Client: The target is a DNA alkylation repair protein from Cyanophyceae: MVAECLLEEEDELVQKGCGWMLKAASKSYPDDVFKFVLRYQGQLPRSVVRTAIAKLSDSQRQQVLKHKATSC

The starting minibinder is: GEIEEWIKLLEAEFEKALKEDPGVSPFFVFDFKDLFRTALNNLEKEGYDSPEYLEKFVRNASALMRAMARAFKEAQEEKEQQ

This is the structural model for those sequences.
Amino acid sequence: MVAECLLEEEDELVQKGCGWMLKAASKSYPDDVFKFVLRYQGQLPRSVVRTAIAKLSDSQRQQVLKHKATSC
Amino acid sequence: GEIEEWIKLLEAEFEKALKEDPGVSPFFVFDFKDLFRTALNNLEKEGYDSPEYLEKFVRNASALMRAMARAFKEAQEEKEQQ
Repeated sequence: MVAECLLEEEDELVQKGCGWMLKAASKSYPDDVFKFVLRYQGQLPRSVVRTAIAKLSDSQRQQVLKHKATSC
Repeated sequence: GEIEEWIKLLEAEFEKALKEDPGVSPFFVFDFKDLFRTALNNLEKEGYDSPEYLEKFVRNASALMRAMARAFKEAQEEKEQQ
């Protein structure tokens, strides 16, 4: 089974920008970002996942980090 | 400046994405303009404002936001079916 990645670019700077975008969204919509990352983290680069969850609650961050999947 | 030009392109790409997926109101939950401006300003502060990087960012950020909007709509539909 071939995993599909949500992002087409492996450039670290592009990934960093996408991570910052998700982190900014999590300030207003933490539960939405949490559910999205929890569900799709196997299709995101790890740098994007770590950045996206940086401002979530400790409980939400632990749930994401506990469910570690192969990532892009 | 150059950043404002890219923000206008991002806004155009978002409006296009919303038209291509008419069954979804994907971005009413998020202020996409402020989100993109924040990311672009951070890239500029780091010195990463070449047109090549910004074009790649716009394309990938738009894809990410479409996936988020789709995931949000799917979650809402699951609640309504229960």

Consultant: All structures and binding effects here are computed estimates that only experiments could confirm.

Client: In the first trial, how would a binder carrying N42I+Y48V+E74L fare against the starting design?

Consultant: Likely worse. In the parent, Asn42 rests on the target's Trp20, Tyr48 covers its Leu13, and Glu74 forms a salt bridge with its Arg39. Leucine cannot keep that charge pair, but the variant has no reliable predicted pose, and no single mutation can be blamed.

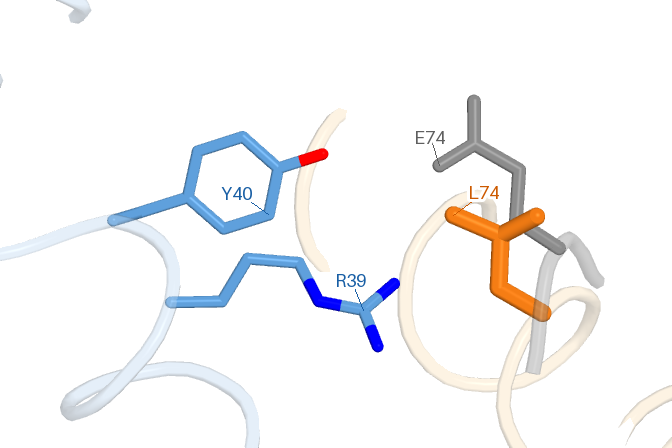
E74L near target Arg39 and Tyr40, with the old side chain gray, the new one orange and target residues blue. The close-ups each come from a single predicted structure, whose polar contacts are dashed; some don't hold up in repeat predictions, and the text doesn't count them.

Client: Should L64K count as a gain of binding?

Consultant: No, it is predicted to lose a great deal. Leu64, on the binder's third helix, nestles against target Met21, Leu22 and Phe36. With lysine, no convincing complex emerges, probably because burying a charge in that greasy patch is costly.

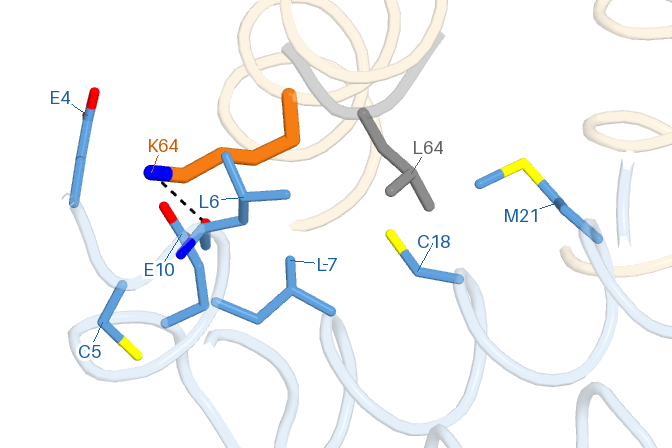
L64K amid target residues including Leu7, Cys18 and Met21.

Client: Is L35N+A39D beneficial, detrimental or neutral?

Consultant: Detrimental, by prediction. On the binder's second helix, Leu35 lies against target Met21, Ala24 and Ala25, while Ala39 grazes Gly17 and Trp20. The variant's placement is uncertain; both mutations add polarity where the target offers mostly nonpolar surface.

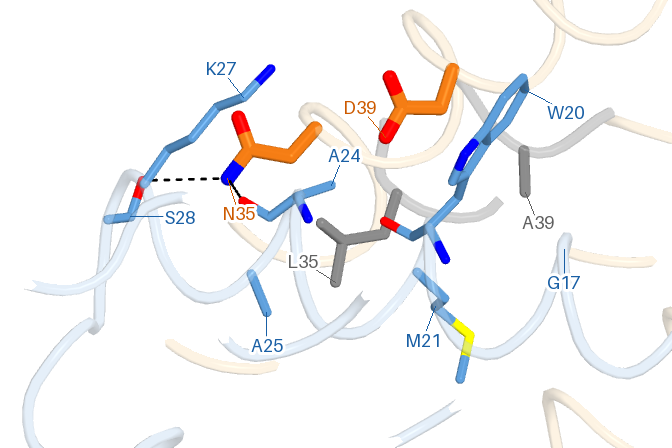
L35N+A39D beside target Gly17, Trp20, Met21, Ala24 and Ala25.

Client: Would L10F tighten or loosen the grip?

Consultant: Neither, likely. The position is on the binder's first helix, and neither leucine nor phenylalanine makes lasting contact with the target.

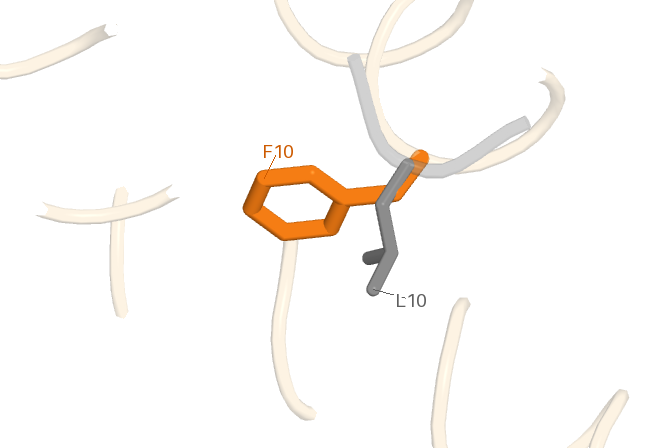
L10F, with no target residue near enough to draw.

Client: How would Y53D fare against the parent?

Consultant: Likely better, and it becomes the new parent. Tyr53, on the third helix, leans on target Asp11 and Leu13; aspartate keeps only Leu13. Elsewhere, binder Ala39 and Leu43 settle onto target Gly17, and Glu46 pairs with target Lys16. Shedding the ring may let the second helix sit closer.

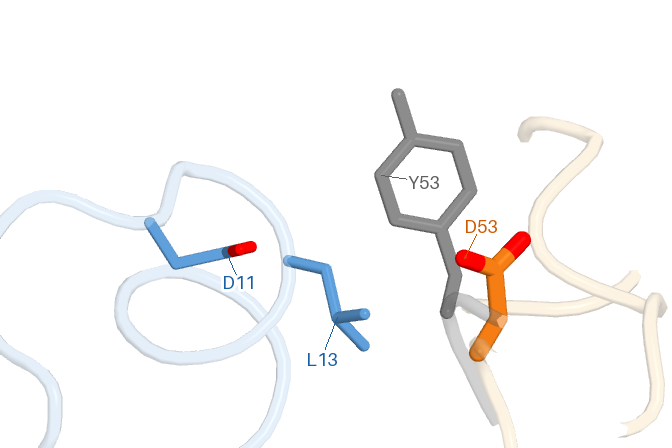
Y53D next to target Asp11 and Leu13.

Client: Is F27I+K56N+M68W a gain-of-binding variant?

Consultant: No, a large loss is predicted, with no dependable pose. In the parent, Phe27 touches target Tyr29, Lys56 pairs with target Asp11, and Met68 fits against target Leu22 and Phe36. Asparagine forfeits the charge and tryptophan may crowd the patch, but their effects cannot be separated.

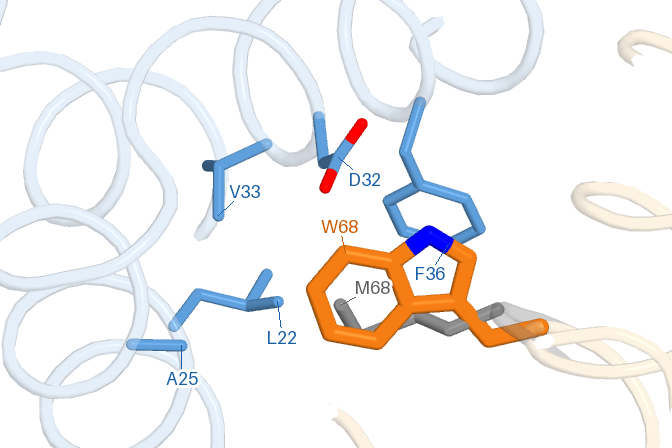
M68W near target Leu22 and Phe36, with the variant overlaid on the parent's pose.

Client: Which label suits D53L+F57Y?

Consultant: Detrimental, the prediction says. Leu53 gives up target Leu13 and only brushes Asp11 and Val14. Tyr57 stays on target Gly17 but trades Met21 for Cys18. Binder Glu46 loses its salt bridge, and Lys56 switches from target Asp11 to Glu9. Either mutation could be disturbing the fit.

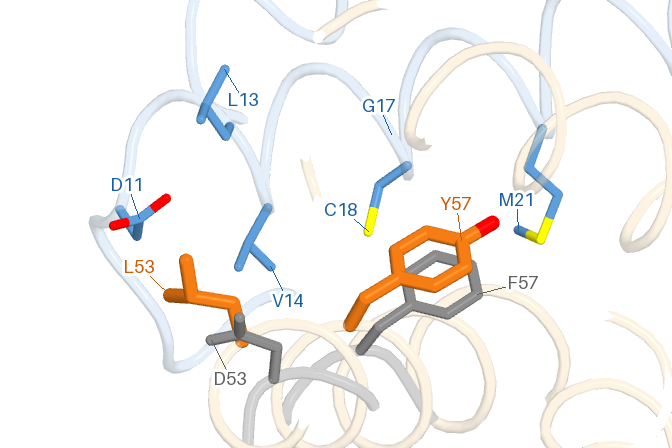
D53L+F57Y beside target Asp11, Leu13, Val14, Gly17, Cys18 and Met21.

Client: What would F32M do to the grip?

Consultant: Probably loosen it. Neither side chain at this second-helix position steadily touches the target, yet binder Ala39 slips off target Gly17 and Asn60 stops resting on target Glu8. Any effect seems indirect.

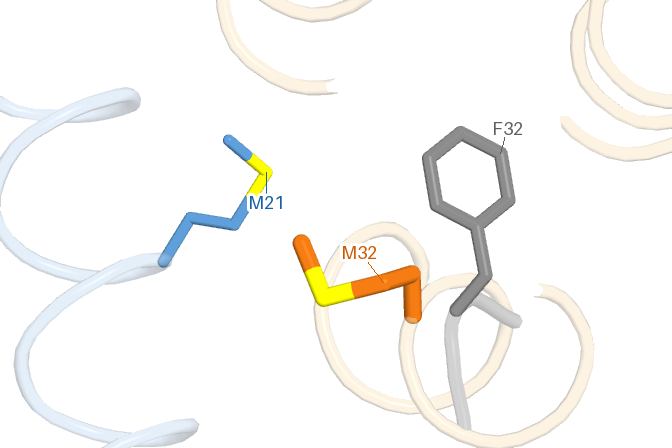
F32M near target Met21.

Client: How would R59I+E78L compare with the parent?

Consultant: Likely far worse. Arg59 pairs with target Glu8, whereas isoleucine makes no stable contact. Binder Asn60 also loses its hydrogen bond to that glutamate's backbone, and Ala67 leaves target Phe36. Position 78 only skims target Arg39 either way, so Arg59 is the likelier cause, though it isn't tested alone.

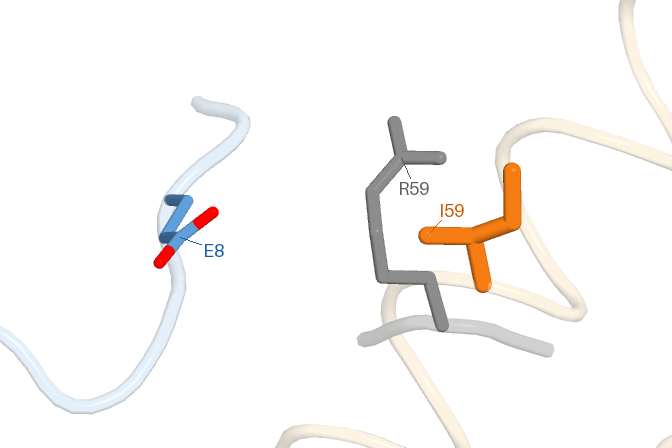
R59I beside target Glu8.

Client: Does W6T+N60A+F72M gain binding?

Consultant: No, it is expected to lose binding. Binder Asn60 hydrogen-bonds to target Glu8 and touches Val14; alanine cannot make those side-chain bonds and meets Glu10 instead. The salt bridges from binder Glu46 and Arg59 also vanish. Position 6 stays off the interface and Met72 still meets target Asp32, which points to N60A without proving it.

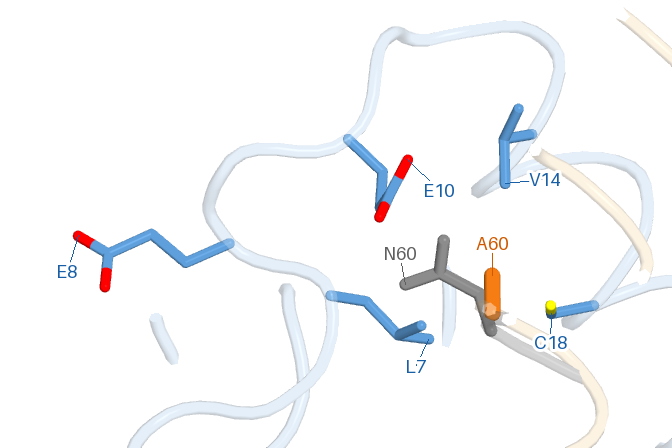
N60A among target Leu7, Glu8, Glu10, Val14 and Cys18.

Client: Is D21N beneficial, detrimental or neutral?

Consultant: Predicted to be detrimental. This binder loop position has no lasting target contact before or after. Binder Ala39 and Asn60 lose some packing, but the contacts don't show why.

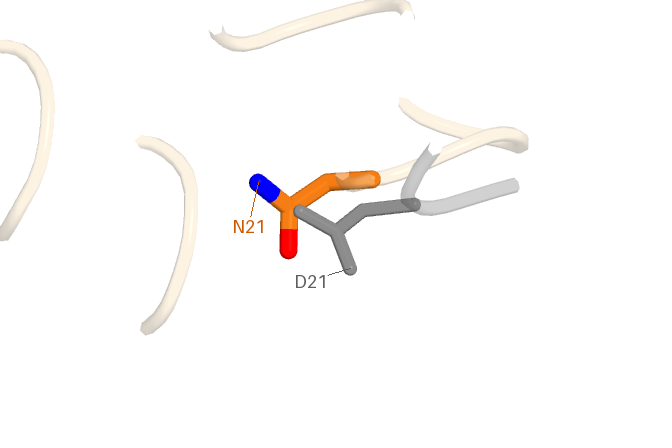
D21N, with no target residue within drawing range.

Client: Would F27G tighten or loosen the hold?

Consultant: Probably neither. Glycine gives up Phe27's contact with target Tyr29, and binder Asn60 loses its packing against target Glu8. The ring appears dispensable in this parent.

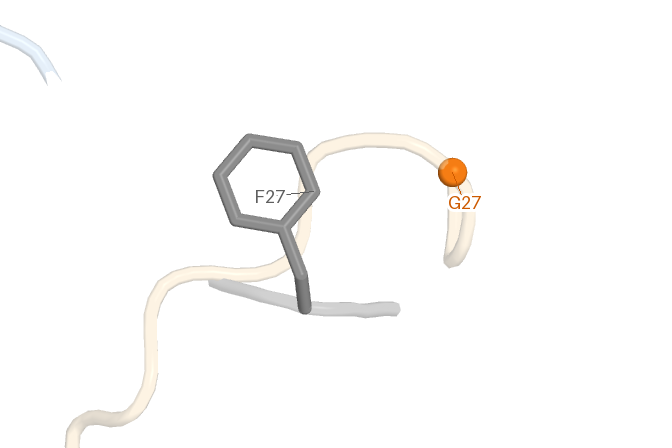
F27G, with the old binder overlaid on the new pose and no target residue close enough to draw.

Client: How would a binder with L64E fare?

Consultant: Likely far worse. Leu64 sits against target Cys18, Leu22 and Phe36 in this parent, and glutamate leaves no trustworthy pose. With lysine faring just as poorly, the site seems to reject either charge.

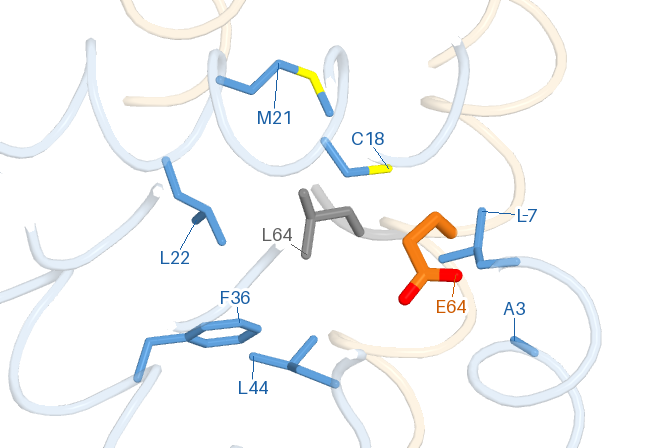
L64E surrounded by target residues including Cys18, Met21, Leu22 and Phe36.

Client: Should F32M+L35I+A63R be considered a gain of binding?

Consultant: Yes, a gain is predicted, and all three carry forward. Ile35 adds target Met21 to leucine's contacts with Ala24 and Ala25. Ala63 hardly reaches target Leu6, but arginine hydrogen-bonds to its backbone and pairs with Glu8. A few packing contacts elsewhere lapse. Met32 makes no steady contact and was unfavorable alone, so the benefit probably comes from one or both of the others.

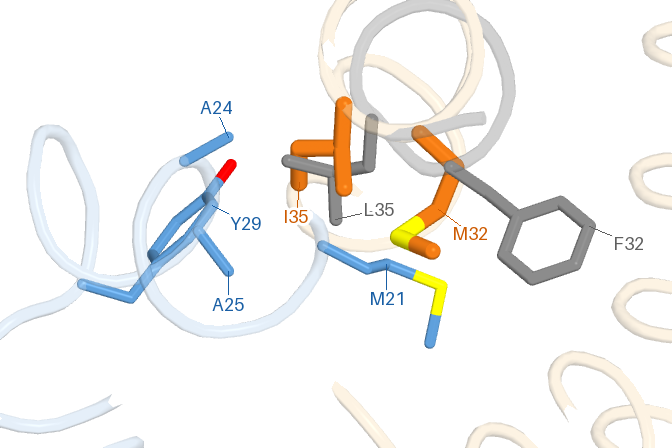
L35I and F32M near target Met21, Ala24, Ala25 and Tyr29.

Client: Which label fits A71L?

Consultant: Neutral, by prediction, so the parent stays. Ala71 touches target Phe36 and Tyr40; leucine keeps Phe36 and swaps Tyr40 for Lys35 and Arg39. Binder Tyr48 gains a hydrogen bond to target Glu12, but the rearrangement brings no apparent advantage.

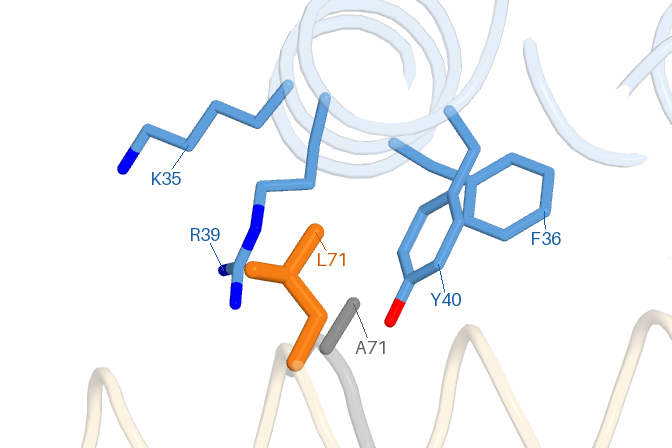
A71L against target Lys35, Phe36, Arg39 and Tyr40.

Client: Would D21N+N41E tighten or loosen the grip?

Consultant: It is predicted to tighten it, making this the parent. Neither binder position steadily touches the target, so contacts offer no explanation. D21N alone was unfavorable in an earlier parent, but N41E is never tried by itself.

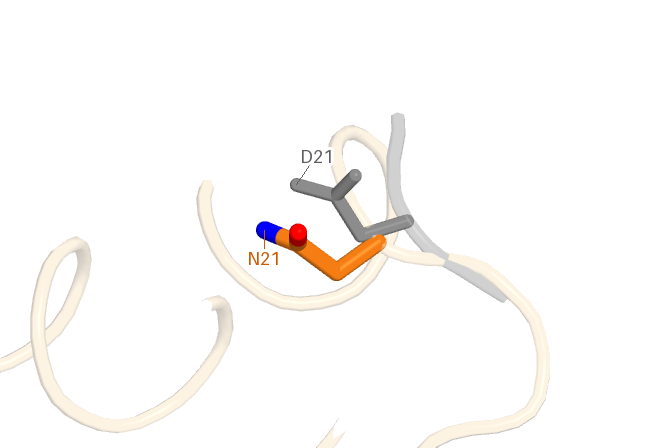
D21N, with no target residue near enough to show.

Client: How would N42R+F72M fare?

Consultant: Likely worse. Arg42 still lies on target Trp20, and Met72 on target Asp32. Binder Phe57 gains target Met21, but Phe27, Asp31 and Thr38 lose their contacts with target Tyr29, Ser28 and Ala24, respectively. The second helix may shift, through either mutation.

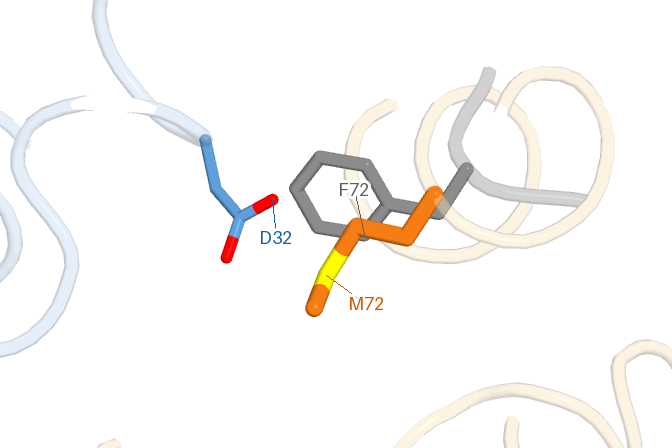
F72M beside target Asp32.

Client: Is E46W+K56H+M68K a gain-of-binding variant?

Consultant: No, predicted binding falls sharply, and the pose is unresolved. The parent's Glu46 and Lys56 form salt bridges with target Lys16 and Asp11, and its Met68 lies against target Leu22 and Phe36. Removing both pairs while putting a charge in that patch gives several plausible causes.

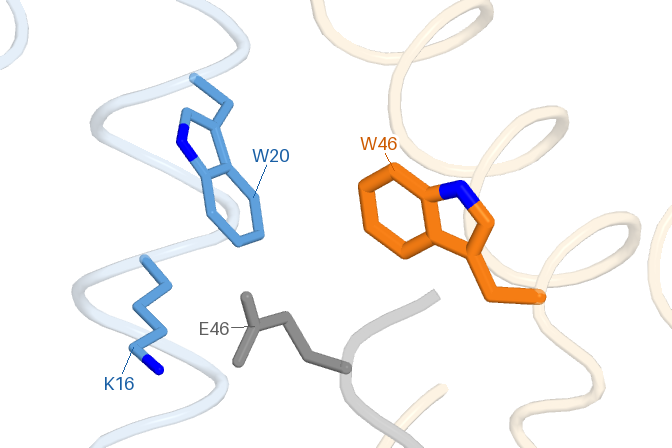
E46W near target Lys16 and Trp20, with the variant overlaid on the parent's pose.

Client: Which design comes out best overall?

Consultant: The one carrying D21N+F32M+L35I+N41E+Y53D+A63R. It is predicted to bind far better than the start, with a confidently modelled interface. Its sequence is: GEIEEWIKLLEAEFEKALKENPGVSPFFVFDMKDIFRTALENLEKEGYDSPEDLEKFVRNASRLMRAMARAFKEAQEEKEQQ

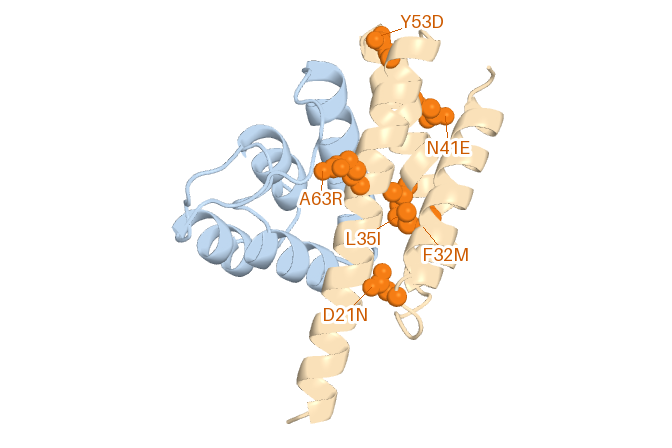
The final complex, with the target pale blue, the binder pale orange and side chains that differ from the start as orange spheres.

Client: What does this target want from a binder?

Consultant: The predictions favor a nonpolar center. Binder Leu64 and Met68 cover target Leu22 and Phe36, while Ile35, Ala39, Leu43 and Phe57 line the target helix around Gly17, Trp20 and Met21. Leu64 has the clearest support, since it is tested alone.

Around that center, they favor complementary polar groups: Lys56, Arg59 and Arg63 toward the target's acidic stretch from Glu8 to Asp11, Asn60 hydrogen-bonding to its backbone, Glu46 opposite target Lys16, and Glu74 opposite target Arg39. At binder position 53, aspartate is preferred to tyrosine, while positions 10, 27 and 71 tolerate the changes tried.

Above all, avoid charge at position 64. Mutation sets that put polar residues at 35 and 39, replace Met68, or strip the surrounding salt bridges and hydrogen bonds are also disfavored, though the individual contributions remain uncertain.